# A nanobody against a DUF4439 protein

The target is a DUF4439 domain-containing protein from Nocardioides.

Target sequence: MSGADLASDRLADALQRVLATEHAAVWTFGSLGAATSQSATPELFARVGRAWEEHRDRRDRLHALLLDLGREPVGSEAAYTVPSPIGRPDDVERAAARVERAGTQAWAFLVASTTGGTRRWAAGVLTELAVSAVRFGAEPEPMPGAGDLLPR

Starting nanobody, numbered sequentially along the chain: QWQLVESGGGLVQAGGSLRLSCTASGFTFDVILTGWYRQTAGNEREWVAFITVNDNPNYADSVKGRFTISRDNAKNTVYLQMNSLKPEDTAVYYCATLVLTLGPTAIVTSYWGQGTPVTVSS

Modelled complex:
């Protein structure tokens, strides 16, 4: 197996991992949106909706990138298990922040596995996820996924 | 060693202004964001404002229009200009930064300052 084949396989694997994560994020933010009152908490509702759109756009771009590599993009699962975000805006914010932080591990792995334009894009997404988690109320702690990547 | 040092806190009357500074000492890393957080006694820290690597400022709703965050990269310093201060702004203000290091892998690290007290009297 050539070095070019190994690099292409690693890239495809990293892209598939972030795509799988984005499928879950799109589904979860859709569920959080359904559990959020637009009338009672319009700002939170808008924030959840914007996060949904950002995850959808990332999903769509990852899908296209995998097709450009000649790879079959992974599909979404039929269903995901997510704790019901019942009734309280604080529960929605906490769940949203958890999802944004959970996605950072896969995106940090994509950064670690790529070069050039894809690496710059993935680093930008990692930054956006960190910003979004903080906006949903997370402290700027080492991100759970990214924290597992801190040996020197 | 990489450290964050806050300065500029103090006592001020309601309606007054303070400018907080957060200076990084040591060598620079790729910063994801630098921000200000505040904490009153017995409560969790809450974010106030942060600025991203692209100089995009973000503000909590409670401070929009009154606080301005900015960065001087030549001095490795982030500023929080606090105007129209209210007694509710009384807190210890902490500078925090998230840093991304890109090498064979990606590493995200958080750094926190020691805090600078701000008291706004009626």
């Amino acid at each position: 197996m050539s070095g070019a084949d190994l690099a292409s396989d690693r890239l495809a694997d990293a892209l598939q991992r972030v795509l799988a994560t984005e499928h879950a994020a799109v589904w979860t933010f859709g569920s959080l949106g359904a559990a959020t009152s637009q009338s009672a908490t319009p700002e939170l509702f808008a924030r959840v909706g914007r996060a949904w759109e950002e995850h959808r756009d990332r999903r769509d771009r990852l899908h296209a990138l995998l097709l450009d590599l000649g790879r079959e993009p992974v599909g979404s699962e039929a269903a995901y298990t997510v704790p019901s975000p019942i009734g309280r805006p604080d529960d929605v914010e906490r769940a949203a922040a958890r999802v944004e932080r959970a996605g950072t591990q896969a995106w940090a792995f994509l950064v670690a596995s790529t070069t050039g334009g894809t690496r710059r894009w993935a680093a930008g997404v990692l930054t956006e996820l960190a910003v979004s988690a903080v906006r949903f109320g997370a402290e700027p702690e080492p991100m759970p996924g990214a924290g597992d990547l801190l040996p020197r | 060693q990489w450290q964050l040092v806050e300065s500029g806190g103090g006592l001020v009357q309601a309606g007054g202004s303070l400018r907080l500074s957060c200076t990084a000492s040591g060598f620079t890393f790729d910063v994801i964001l630098t921000g200000w957080y505040r904490q009153t006694a017995g409560n969790e820290r809450e974010w106030v404002a942060f600025i991203t690597v692209n100089d995009n400022p973000n503000y909590a709703d409670s401070v929009k229009g009154r606080f301005t965050i900015s960065r001087d990269n030549a001095k490795n310093t982030v500023y929080l200009q606090m105007n129209s201060l209210k007694p509710e702004d009384t807190a210890v203000y902490y500078c925090a930064t998230l840093v991304l290091t890109l090498g064979p892998t990606a590493i995200v690290t958080s750094y926190w300052g020691q805090g600078t007290p701000v008291t706004v009297s009626s």

All structures and binding outcomes described here are computed predictions, and none comes from an experiment.

## CDR1, CDR2 and the flanks of CDR3

The first nanobody mutant, Ile32→Lys/Leu33→Val/Leu98→Tyr, is predicted to bind far worse than the starting design. Originally, binder Ile32 rests against the target's Thr127 and Ala130, Leu33 against its Val131, and Leu98 against its Pro140. The mutant has no reliable pose. A new charge, a shorter side chain and a bulky ring could each disturb this largely nonpolar packing.

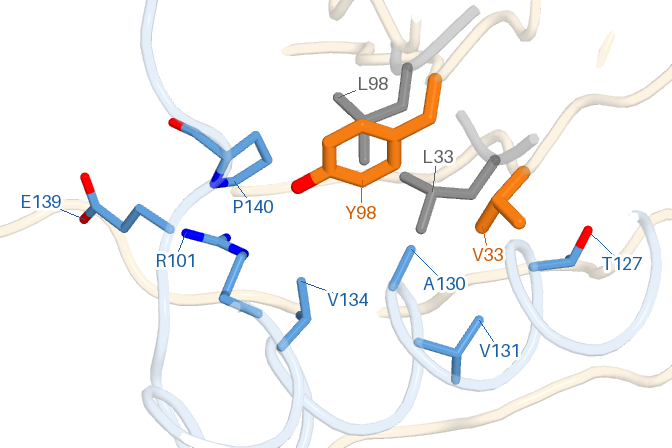
Leu98→Tyr and Leu33→Val, with old side chains gray, new ones orange, and target residues, including Val131 and Pro140, blue. Here and below, any dashes link polar atoms that lie close in one sampled model; a bond that most other predictions lack is treated as absent in the text.

Asn58→His/Leu98→Ile is predicted to bind better than the start and becomes the running best. Binder position 58 trades a hydrogen bond to target Arg135 for packing against Val131, while Ile98 keeps the contact with target Pro140. The nanobody shifts, bringing its Ile32 onto target Leu126, Leu33 onto Ala130 and Thr52 onto Thr127, although its Ala106 leaves target Val111. Broader packing along the helix may outweigh the lost hydrogen bond.

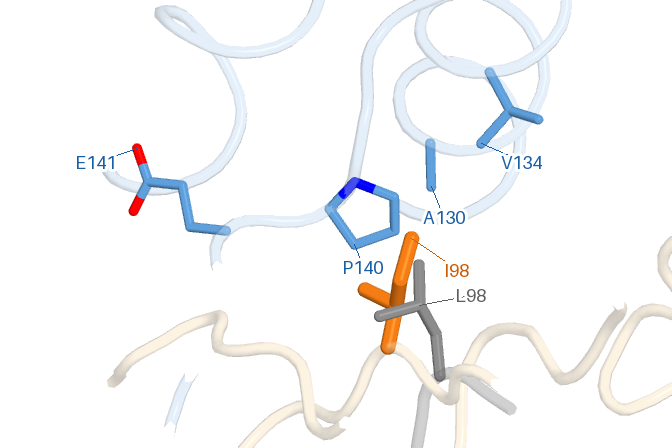
Leu98→Ile beside target Val134, Pro140 and Glu141.

Adding Ile107→Ser/Ser110→Thr improves predicted binding, and both replacements are kept. Binder Ile107 lay against target Pro151, whereas serine only grazes Gln105. Binder Thr110 stays on target Pro140 but lacks serine's hydrogen bond to the Glu141 backbone. A backbone hydrogen bond from binder Val108 to target Gln105 also disappears. These changes are mostly losses and do not explain the gain.

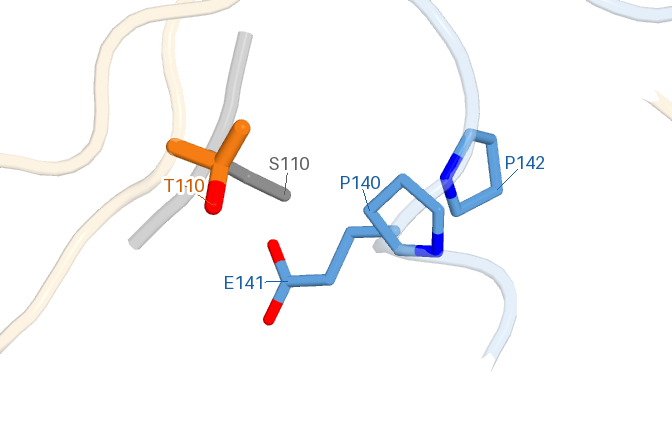
Ser110→Thr beside target Pro140, Glu141 and Pro142.

With Ile32→Ser/His58→Ser, the nanobody is predicted to bind far worse than the running best. Its Ile32 had covered target Leu126 and Thr127, and its His58 had covered Val131; the mutant cannot be placed with confidence. Small, polar serines probably supply too little surface for this stretch of helix, though either replacement could be responsible.

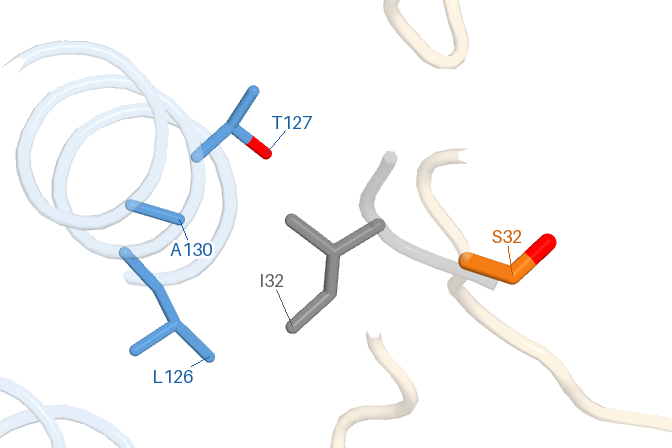
Ile32→Ser, laid onto the earlier pose, near target Leu126, Thr127 and Ala130.

Thr52→Ile/Thr105→Glu is also predicted to bind far worse. In the running best, binder Thr52 meets target Thr127, while binder Thr105 has no lasting partner. No dependable pose emerges for the mutant. Isoleucine may crowd the helix, but a cost from the added negative charge cannot be excluded.

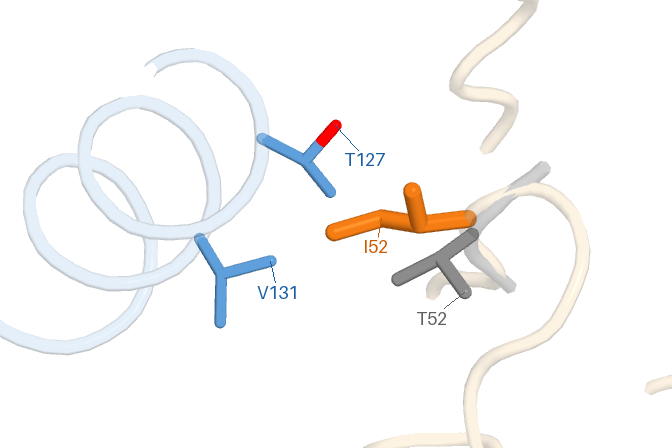
Thr52→Ile, superimposed on the earlier pose, with target Thr127 and Val131.

## CDR2 and the middle of CDR3

His58→Tyr/Ala106→Pro is predicted to bind better and takes over as the running best. Binder Tyr58 retains target Val131 and also reaches Arg135. Proline at binder position 106 gives up alanine's backbone hydrogen bond to target Gln105 but extends its packing from Ala108 to Phe109 and Ala112. Binder Val108 also gains target Thr104. The proline ring plausibly suits this nonpolar helix face and may stiffen the loop, though its effect cannot be separated from tyrosine's.

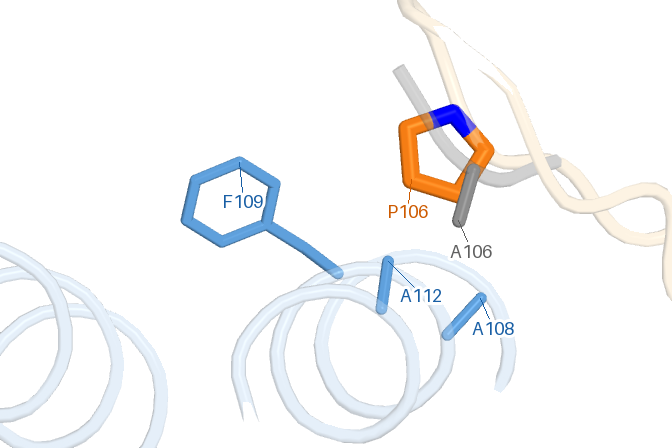
Ala106→Pro with target Ala108, Phe109 and Ala112.

Better binding is likewise predicted for Val53→Asn/Tyr58→His/Thr109→Glu, and all three replacements carry forward. Binder Val53 had no stable contact, and asparagine only brushes target Thr127. The restored His58 keeps target Val131 but releases Arg135. Binder Glu109 loses threonine's contact with target Met143 and finds no steady substitute. The contacts offer no clear reason for the improvement.

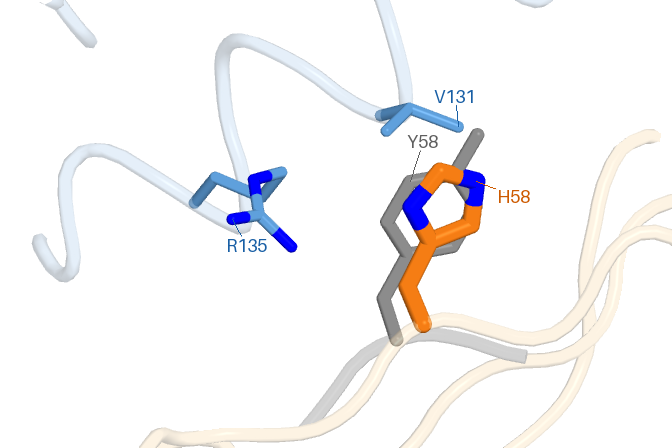
Tyr58→His next to target Val131 and Arg135.

The mutant Tyr59→Phe/Leu100→Ile/Val108→Glu is predicted to bind far worse. In the running best, binder Leu100 spans target Ala108, Val111 and Leu126; isoleucine keeps only Leu126. Binder Val108 sits against target Thr104 and Leu126 and once more has its backbone hydrogen bond to Gln105, whereas glutamate merely skims Arg101 and Glu141.

The pose shifts, taking binder Ile32 off target Leu126 and Thr127 and moving binder Leu102 from target Ala112 to Ala108 and Val111. Binder position 59 turns a faint contact with target Arg135 into a backbone hydrogen bond, which apparently cannot repay the packing lost around Leu126.

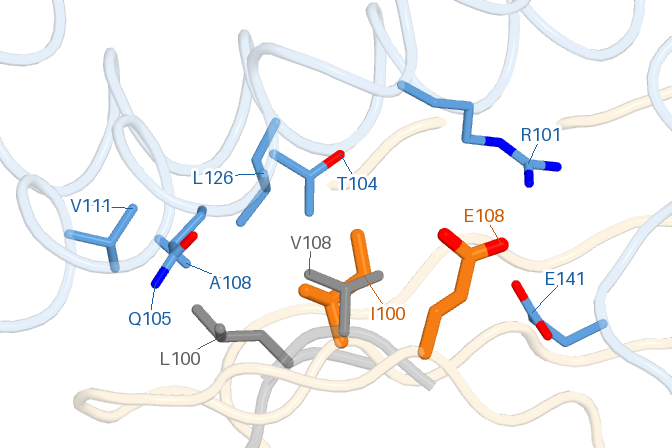
Val108→Glu and Leu100→Ile among target Arg101, Thr104, Gln105, Ala108, Val111 and Leu126.

## Side chains facing the target helices

For Ile32→Phe/His58→Phe/Ser107→Thr, the prediction is far worse binding. Binder Phe32 holds target Leu126 but loses Thr127, while binder Phe58 spreads from target Val131 onto Val134 and Arg135. Thr107, like serine, hardly meets target Gln105. Binder Lys64 also moves away from the like charge of target Arg135. Several of these changes look favorable, so the contacts explain little, although a ring may fit poorly at position 32.

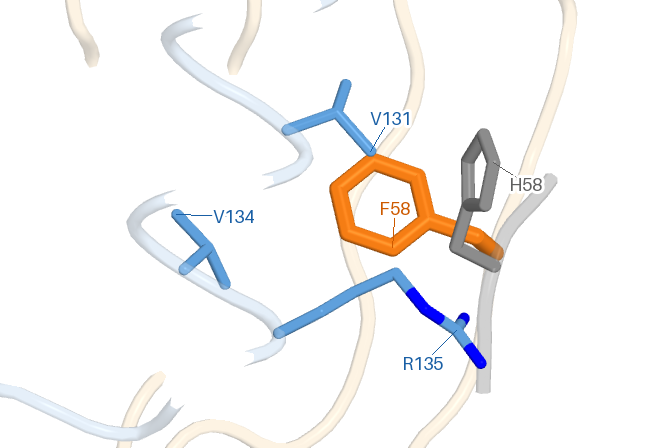
His58→Phe with target Val131, Val134 and Arg135.

Phe50→Tyr/Val108→His is predicted to bind far worse than the running best. Binder Phe50 had rested on target Val134, and binder Val108 on target Thr104 and Leu126. Both replacements bring polar atoms and extra bulk to largely nonpolar contacts, a possible cause that remains uncertain because the mutant yields no trustworthy pose.

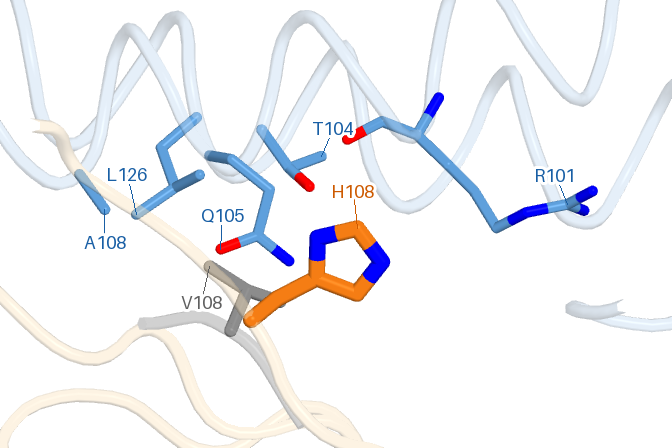
Val108→His, overlaid on the earlier pose, near target Thr104, Gln105 and Leu126.

Ile32→Leu/Thr34→Ile makes predicted binding worse. Binder Leu32 retains target Leu126 but not Thr127, and position 34 has no consistent contact before or after. Binder Trp2 picks up target Leu150, while binder Val108 loses its backbone hydrogen bond to target Gln105. Since leucine and isoleucine are the same size, branching may matter at position 32, unless Ile34 acts indirectly through the nanobody's fold.

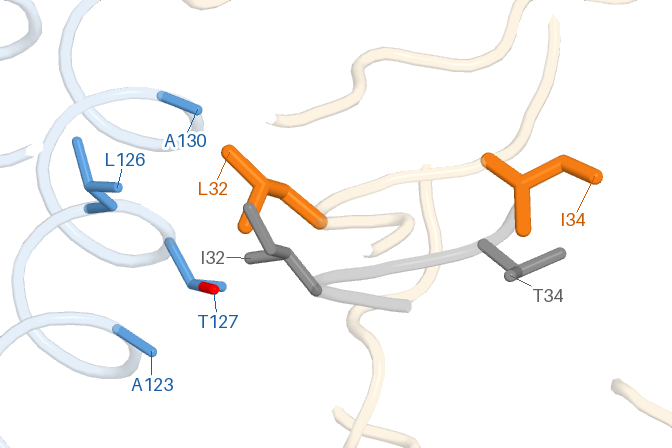
Ile32→Leu and Thr34→Ile with target Leu126, Thr127 and Ala130.

The pair Ile32→Tyr/Val108→Tyr is predicted to bind far worse. Both binder positions lose target Leu126. Tyr32 scarcely reaches target Thr127, and Tyr108 lies against target Thr104 and Leu149 without the hydrogen bond to Gln105. In the shifted pose, binder Val31, Leu33 and Phe50 gain target Ala123, Thr127 and Val131 respectively, but binder Pro106 leaves target Phe109 and Ala112. The rings seem too large for the original arrangement.

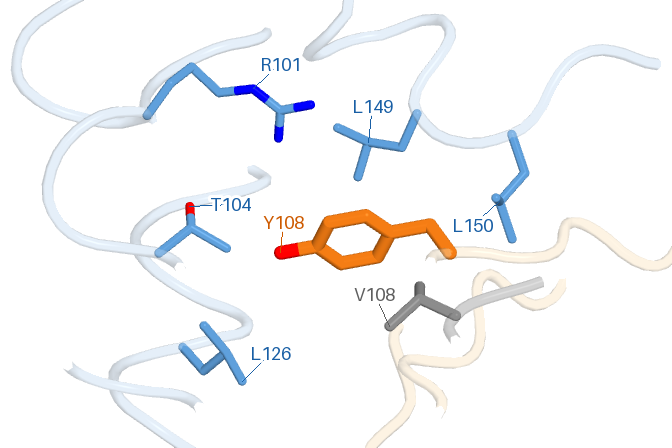
Val108→Tyr near target Thr104, Leu126 and Leu149, with the old binder laid onto the new pose.

With Tyr59→Gln/Val108→Ser, predicted binding is worse. Binder Gln59 forms a backbone hydrogen bond to target Arg135, which tyrosine only brushed. Binder Ser108 abandons target Thr104, Gln105 and Leu126 to lie against Met143 and hydrogen-bond to its backbone. As the nanobody moves, its Leu102 gains target Val111, but its Ile32 loses Leu126 and its Pro106 loses Phe109. New hydrogen bonds again appear a poor exchange for packing around target Leu126.

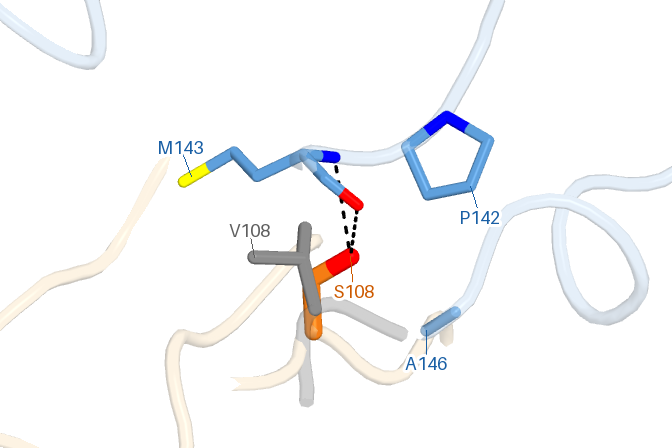
Val108→Ser beside target Pro142, Met143 and Ala146, with the old binder superimposed on the new pose.

Leu33→Lys/Phe50→Trp is predicted to bind far worse. In the running best, binder Leu33 covers target Ala130 and Val131, and binder Phe50 covers Val134, a helical turn further on. The mutant's placement is uncertain. Burying lysine's charge on this nonpolar strip would probably be costly, and tryptophan may be too wide.

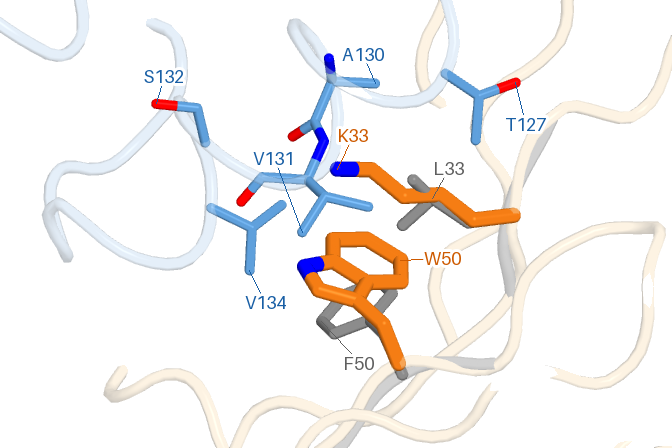
Leu33→Lys and Phe50→Trp, laid onto the earlier pose, with target Ala130, Val131 and Val134.

Leu33→Gly/Val108→Lys also gives far worse predicted binding. Glycine removes the side chain that covered target Ala130 and Val131, and lysine puts a long, charged chain where valine met target Thr104 and Leu126. Either could undermine the interface, but there is no reliable pose to show how.

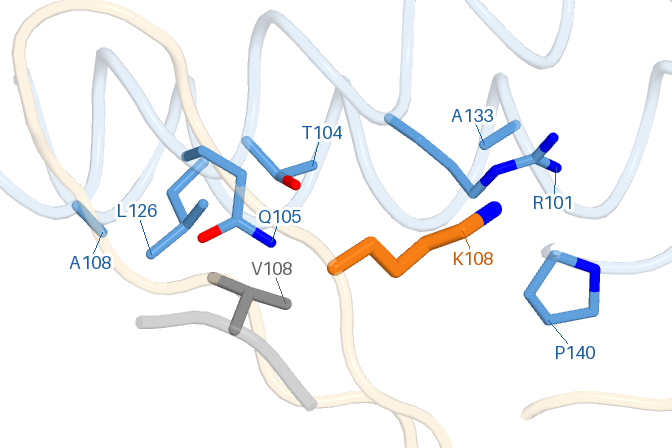
Val108→Lys, overlaid on the earlier pose, near target Thr104, Gln105 and Leu126.

## The interface as a whole

The best design overall carries Val53→Asn/Asn58→His/Leu98→Ile/Ala106→Pro/Ile107→Ser/Thr109→Glu/Ser110→Thr. It is predicted to bind far better than the start, and its interface is modelled with confidence.

Final sequence: QWQLVESGGGLVQAGGSLRLSCTASGFTFDVILTGWYRQTAGNEREWVAFITNNDNPHYADSVKGRFTISRDNAKNTVYLQMNSLKPEDTAVYYCATIVLTLGPTPSVETYWGQGTPVTVSS

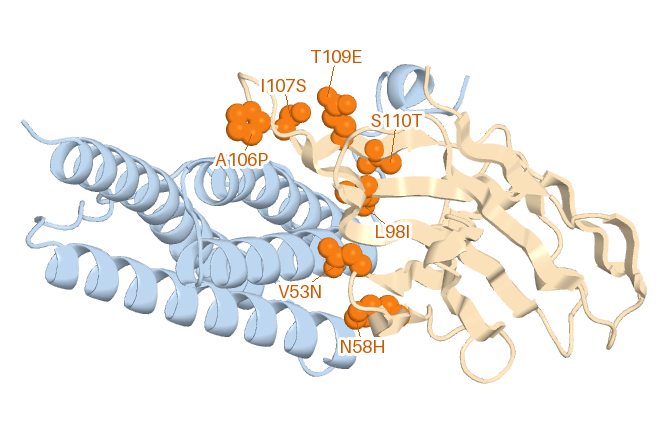
The final complex, with the target pale blue, the binder pale orange, and side chains that differ from the start as orange spheres.

The predictions favor closely fitted, mostly nonpolar side chains against the target's helices, although no replacement is tested alone. Binder Ile32, Leu100 and Val108 gather around target Leu126, with Val108 adding a backbone hydrogen bond to Gln105. Binder Leu33 and Phe50 cover the target's Ala130, Val131 and Val134. Every mutant that alters any of these binder residues is predicted to bind worse.

Around this core, the favored design has a compact Pro106 against target Ala108, Phe109 and Ala112, Leu102 on Ala112, and a small Thr52 on Thr127. Binder position 58 accepts histidine or tyrosine over target Val131. Framework Trp47 lies on target Val134 and Arg135, and framework Trp112 on Pro140. Binder Asp61 and Lys64 remain near the like charges of target Glu43 and Arg135, and replacing them is untested.

The predictions therefore favor keeping branched aliphatic side chains at binder positions 32, 33, 100 and 108, and phenylalanine at 50. They disfavor charged or very small residues at 32, 33 and 108, aromatic rings at 32 and 108, and hydrogen bonds gained at the expense of packing around target Leu126.